Engineer: The target is the penicillinase repressor from Bacillota: MKKFFTKKEYEIMNVLWDQERPLSSADILERTEGLPQSTIQVGLRKLLKEKLIEVKNVTIHTKVATREFSPTLSREEYIGNLLGKGNSFRFAAQFIQKNEDKEELDRLEKMIQEKKEESLDGCTEV

The starting design is a 70-residue minibinder: SLPAFDIKFESPEDQRLARLFYDWARENGVRSDREAERAFDEFSRRYGLSSYQRLVVRVVVMDLEAYFNQ

Backbone model:
């Protein structure tokens, strides 16, 4: 698996992760901060080769067939793979420290509490 | 008979595959939705198409079905 994105590849991946549906290269172009179309095409080719995205659908309109792309891993799965064992806590702590979205922080707190309850049940080794 | 193949694909490899299926369907006398679906299944199995290749050929089937239902 590719361990590091270039800045432009990361921008493409963020667009795909944010939209929660397959996107064409035109959809990606529309949602980037001024990446040229040729840059997007090169980035998509590399991401396909590395299997970080896949063609999820092919649509047709007025005799033009268009590919639509999706990530193969969630943002969290990708970051988890990068961190490997032992570094996940540092990444999570830094993410929390820099996160200014109170509702997202509340959701994370709830997930942590639910996970702690699961861990207590598992600690008995019954 | 079927019209000239006129679908434009982004990839030359996809274009060649789509054209191969279209020519195969024409040679086998495909004239209806049911025949197009049967041709899709047979072609996919005979040539061992990957999941992606099946998406490409599915586009040709959709175009044929649109043509038959004009």

Where do they meet?

Analyst: Along target strands that include V55, V58, I60, A65 and R67, and at target loop residue K63. The binder presents a loop, D6 to E10, along with Y52, V59 and D63 of helix 3. All structures and outcomes here come from computation, not experiment.

Engineer: The first round is K8D. In the binder's loop, K8 forms backbone hydrogen bonds with target K63 and A65. Is the variant a tighter or a looser binder than the start?

Analyst: Looser, by prediction, so the start remains the reference, our best design so far. The variant has no reliable pose, so its contacts cannot explain the loss.

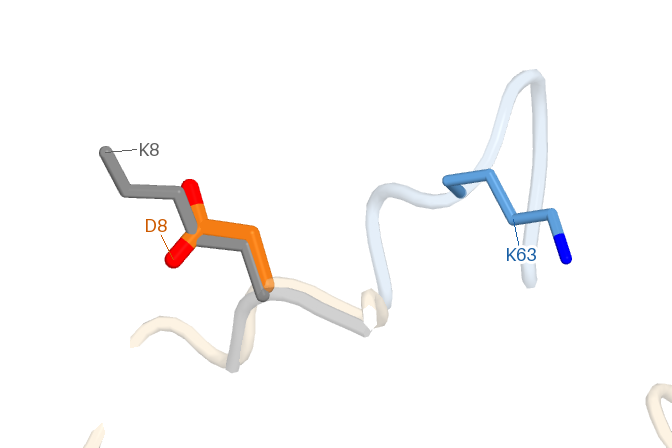
K8D beside target K63, with the old side chain gray, the new one orange and target residues blue. Only one of the repeated predictions is pictured each time, with dashes for its possible hydrogen bonds; the discussion ignores those that don't recur across predictions.

Engineer: M62, in helix 3, only grazes target I60. Does M62R impair binding?

Analyst: No, it improves predicted binding and becomes the reference. R62 makes no lasting target contact, though binder E10 gains packing against target R67. Arginine may suit an exposed position better than methionine, but any benefit looks indirect.

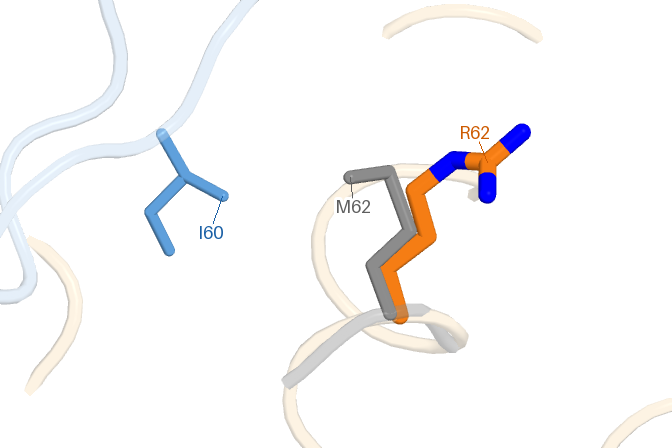
M62R with target I60.

Engineer: K8R keeps the positive charge where the binder's backbone pairs with target K63 and A65. Gain, loss, or wash?

Analyst: A predicted wash, so K8 stays. Arginine makes the same backbone hydrogen bonds, and its different charged tip apparently adds nothing.

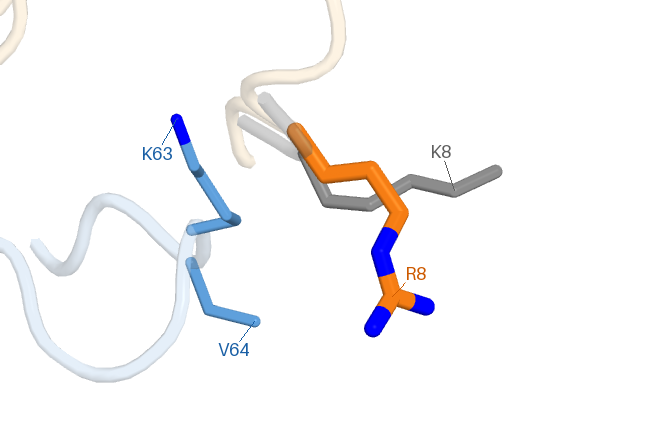
K8R with target K63 and V64.

Engineer: Binder D63, in helix 3, rests against target K63 and forms a salt bridge with it. Could D63I weaken the interaction?

Analyst: Yes, it is expected to weaken it greatly. Isoleucine touches target I60 instead, and the salt bridge is gone. A hydrophobic contact probably cannot make up for losing that charge pair.

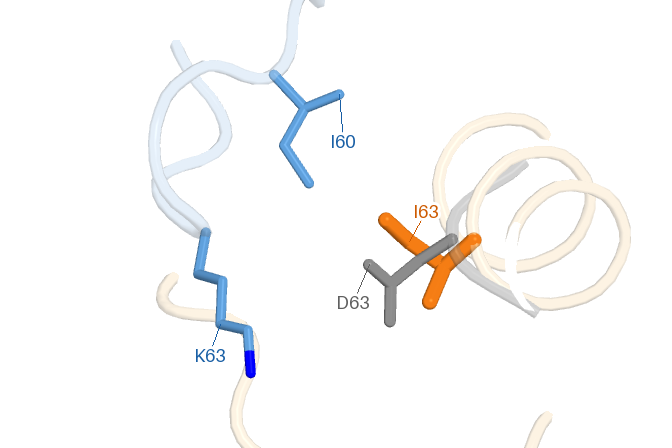
D63I with target I60 and K63.

Engineer: K8W puts a large aromatic ring on the loop residue that hydrogen-bonds to target K63 and A65. Tighter or looser than the reference?

Analyst: Far looser in the prediction, with no dependable bound arrangement. The bulky ring may disturb the backbone pairing, though there are no contacts to confirm that.

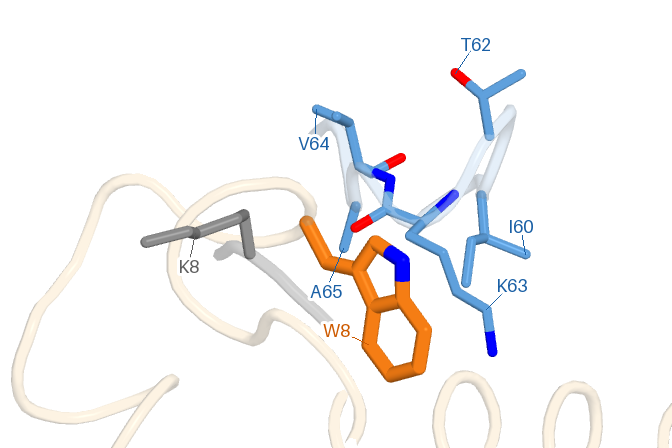
K8W laid onto the earlier design's pose, with target I60, T62, K63, V64 and A65.

Engineer: Loop residue E10 lies against target T66 and R67, with a salt bridge to that arginine and a hydrogen bond to its backbone. Does E10Q impair binding?

Analyst: No, predicted binding is left intact, and the reference keeps E10. Glutamine holds no steady contact with the target, so the contacts don't explain why the mutation costs so little.

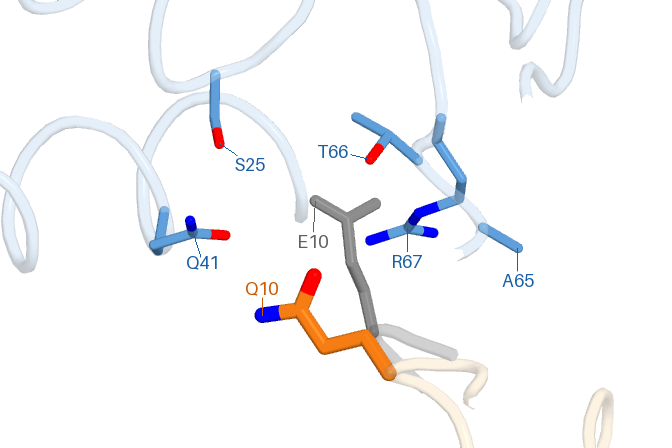
E10Q with target S25, Q41, A65, T66 and R67.

Engineer: This round combines K8D with Y52V. K8 pairs with the backbone of target K63 and A65, while Y52 in helix 3 leans on target V55 and R67. Gain, loss, or wash?

Analyst: A computed gain, and both mutations enter the reference. D8 keeps the backbone bonds, and V52 touches only target V55. Binder E10 leaves target R67 to hydrogen-bond with target T66 and the backbone of target A65, while D14 in binder helix 1 takes over the salt bridge. Removing the tyrosine ring may allow this rearrangement, but this round cannot separate the two mutations.

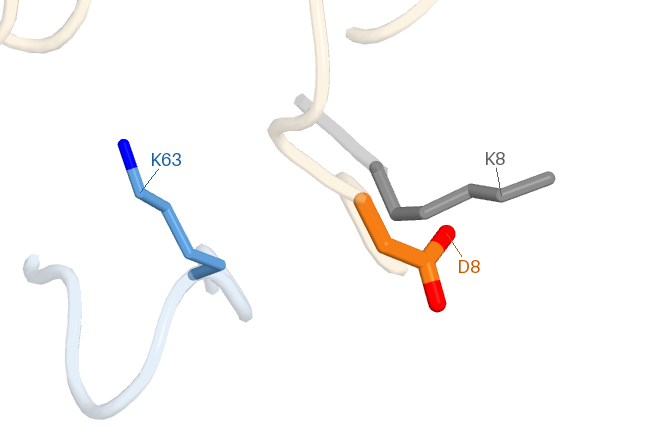
K8D, one of the paired mutations, with target K63.

Engineer: V59, in helix 3, nestles against target V58 and I60. Could V59M weaken the interaction?

Analyst: Yes, the modelled loss is large. Methionine touches target T59 and I60 but no longer target V58, and binder I7 loses its contact with target K63. The longer side chain probably fits poorly where a compact valine sits.

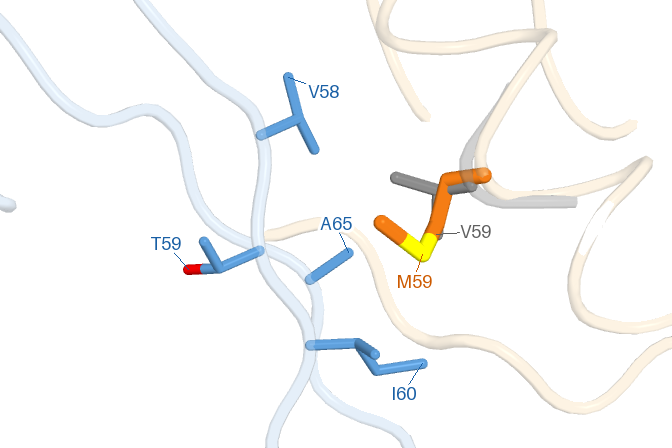
V59M with target V58, T59, I60 and A65.

Engineer: V52Y restores the tyrosine where binder V52 touches target V55, leaving D8 in place. Tighter or looser?

Analyst: Looser, as predicted, so V52 stays. Tyrosine still touches target V55, and binder D63 gains contact with target I60. But binder E10 returns to target R67, giving up its hydrogen bonds to target A65 and T66, and binder D14 loses its salt bridge. This isolates valine as helpful alongside D8, probably because it permits the rearranged network.

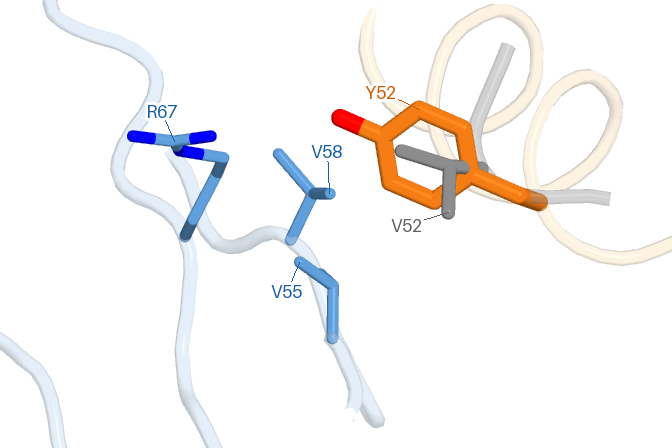
V52Y with target V55, V58 and R67.

Engineer: Binder E10 hydrogen-bonds to target A65 and T66, and binder D14 pairs with target R67. Do E10T and D14Q together impair binding?

Analyst: Yes, predicted binding is severely impaired, and no trustworthy pose emerges. Glutamine cannot form the salt bridge, and the short, branched threonine may reshape the loop. Either or both could be responsible.

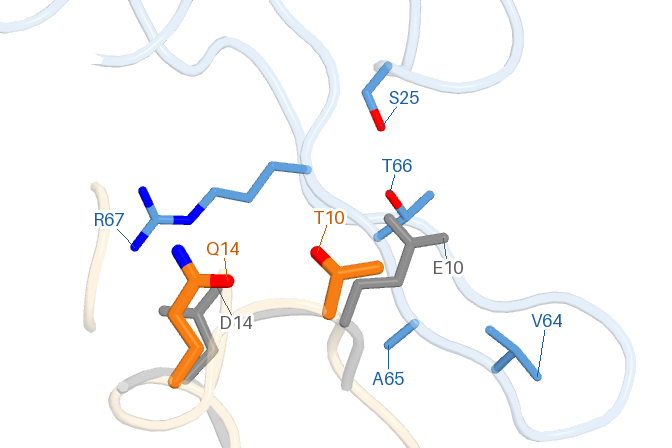
E10T and D14Q laid onto the earlier design's pose, with target S25, V64, A65, T66 and R67.

Engineer: Next come E13T and V59L. E13, in helix 1, just brushes target R67, and V59 sits against target V58 and I60. Gain, loss, or wash?

Analyst: A predicted loss. T13 has no stable target contact. Leucine keeps both of valine's partners, but binder I7 again loses target K63. The echo of V59M suggests that extra bulk at binder position 59 nudges the loop, although E13T may contribute.

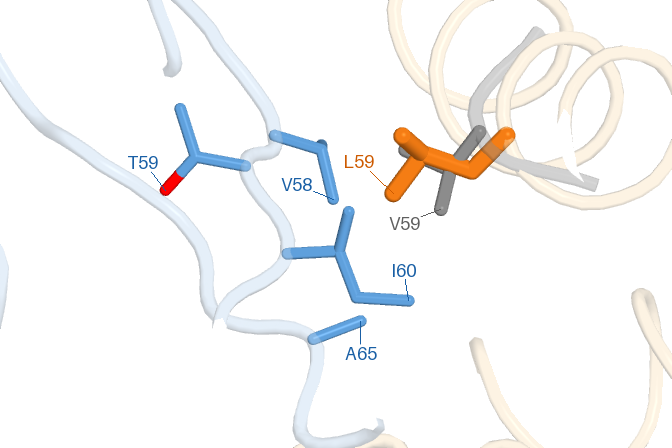
V59L with target V58, T59, I60 and A65.

Engineer: Binder V56, in helix 3, hardly reaches target V58. Could V56F weaken the interaction?

Analyst: Yes, it is predicted to weaken it sharply. Phenylalanine presses against target V58 and R67, and binder L55 gains contact with target V55. However, binder E10 trades its hydrogen bonds to target A65 and T66 for a salt bridge with target R67, which binder D14 loses. As with Y52, an aromatic ring here seems to upset the polar network, outweighing the added packing.

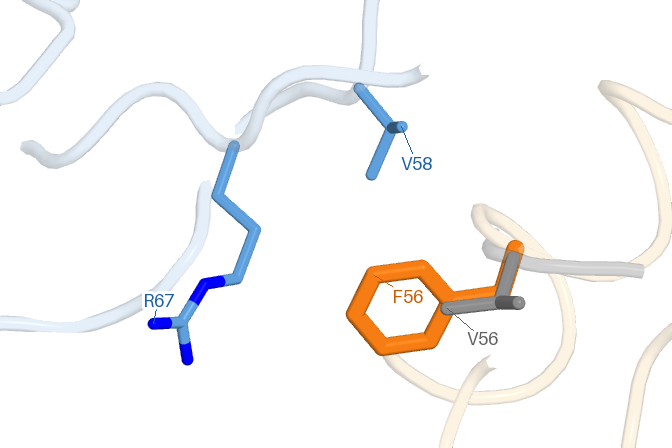
V56F with target V58 and R67.

Engineer: Now S11T with L55M. Loop residue S11 skims target R67, and L55 in helix 3 lies against target N57 and V58. Tighter or looser than the reference?

Analyst: Tighter, by prediction, and both mutations are carried forward. T11 still only skims target R67, while M55 keeps leucine's partners and adds target K56. Flexible, unbranched methionine may lie better along the strand, but neither mutation is tested alone.

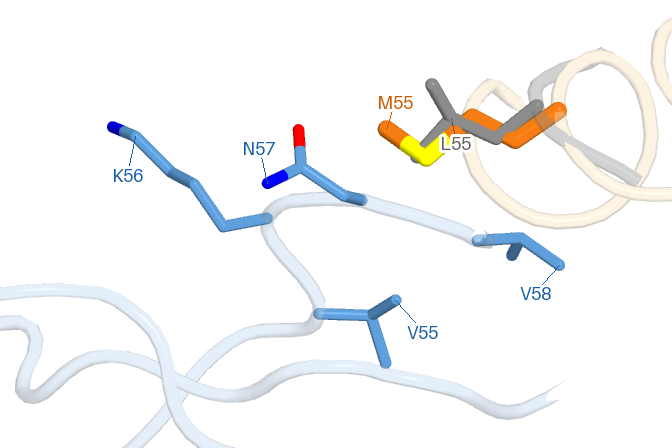
L55M with target V55, K56, N57 and V58.

Engineer: Binder E10 pairs with the backbone of target A65, and both touches and hydrogen-bonds to target T66. Does E10R impair binding?

Analyst: Yes, computed binding is heavily impaired, and the variant cannot be placed with confidence. A positive charge near target R67 is plausibly repelled, which would fit neutral glutamine being tolerated in an earlier reference.

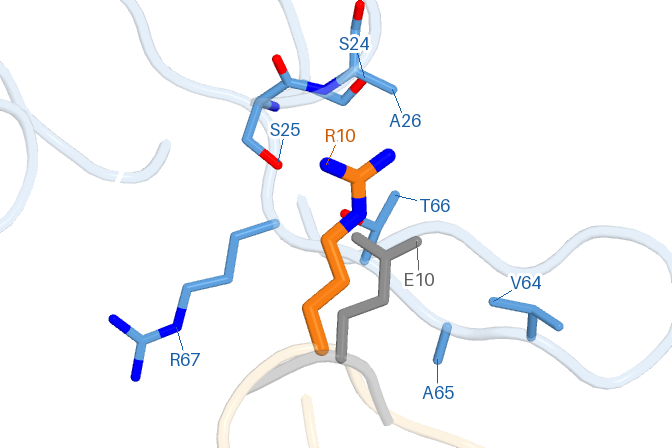
E10R laid onto the earlier design's pose, with target S24 to A26 and V64 to R67.

Engineer: V56I and V59I each add a carbon in helix 3. V56 makes marginal contact with target V58, and V59 rests on target V58 and I60. Gain, loss, or wash?

Analyst: A loss in predicted binding. I56 now packs against target V58, and I59 keeps valine's partners. Binder E10, though, swaps its hydrogen bonds to target A65 and T66 for one to the backbone of target R67. Even a little added bulk may shift the loop, although neither mutation can be singled out.

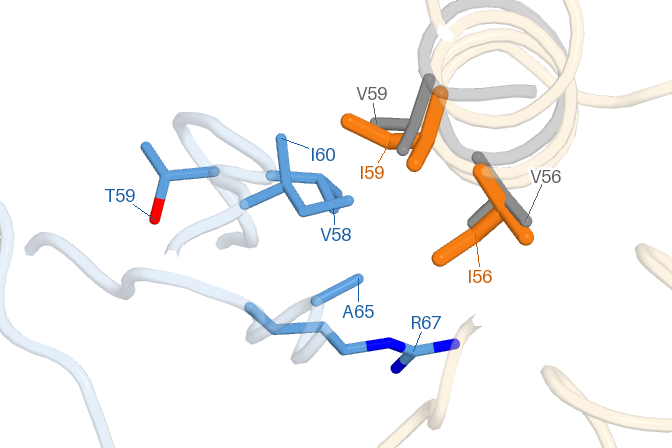
V56I and V59I with target V58, T59, I60, A65 and R67.

Engineer: Loop residue I7 tucks against target I60 and K63. Could I7T weaken the interaction?

Analyst: Yes, the expected weakening is large. Threonine keeps no steady contact, binder D6 loses its packing and salt bridge with target K63, and binder D8 loses its backbone bond to that lysine. Isoleucine probably acts as a hydrophobic anchor that positions its neighbours.

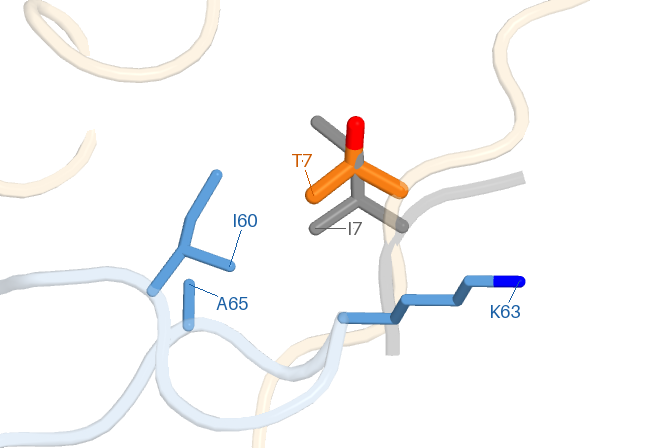
I7T with target I60, K63 and A65.

Engineer: Which design comes out best overall?

Analyst: The one carrying K8D, S11T, Y52V, L55M and M62R. It is predicted to bind far better than the start, with a confidently modelled interface.

Its sequence is: SLPAFDIDFETPEDQRLARLFYDWARENGVRSDREAERAFDEFSRRYGLSSVQRMVVRVVVRDLEAYFNQ

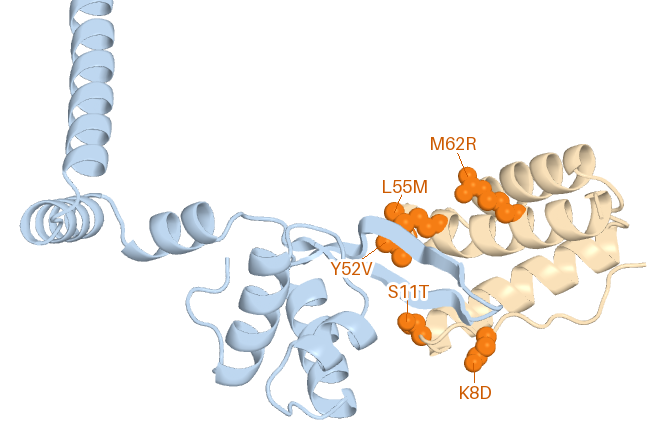
The final complex, with the target pale blue, the binder pale orange and side chains that differ from the start as orange spheres.

Engineer: So what does this target want from a binder?

Analyst: The predictions favor a loop that pairs its backbone with target K63 and A65, with hydrophobic I7 against target I60 and F9 against target A65. They also favor acidic partners for the target's positive charges: binder D6 and D63 for target K63, and binder D14 for target R67, leaving binder E10 to bond with target A65 and T66. The case for D6 and F9 rests on contacts alone. Binder position 8 works through its backbone and accepts lysine or arginine, while aspartate appears in an improved design only alongside V52.

On helix 3, the predictions favor small valines at 52, 56 and 59, facing target V55, V58 and I60, and perhaps methionine at 55. They argue against larger side chains in place of those valines, tryptophan at 8, a polar residue at 7, a positive charge at 10, and giving up the acid at 63. Extra packing does not appear to pay when it costs the loop its hydrogen bonds.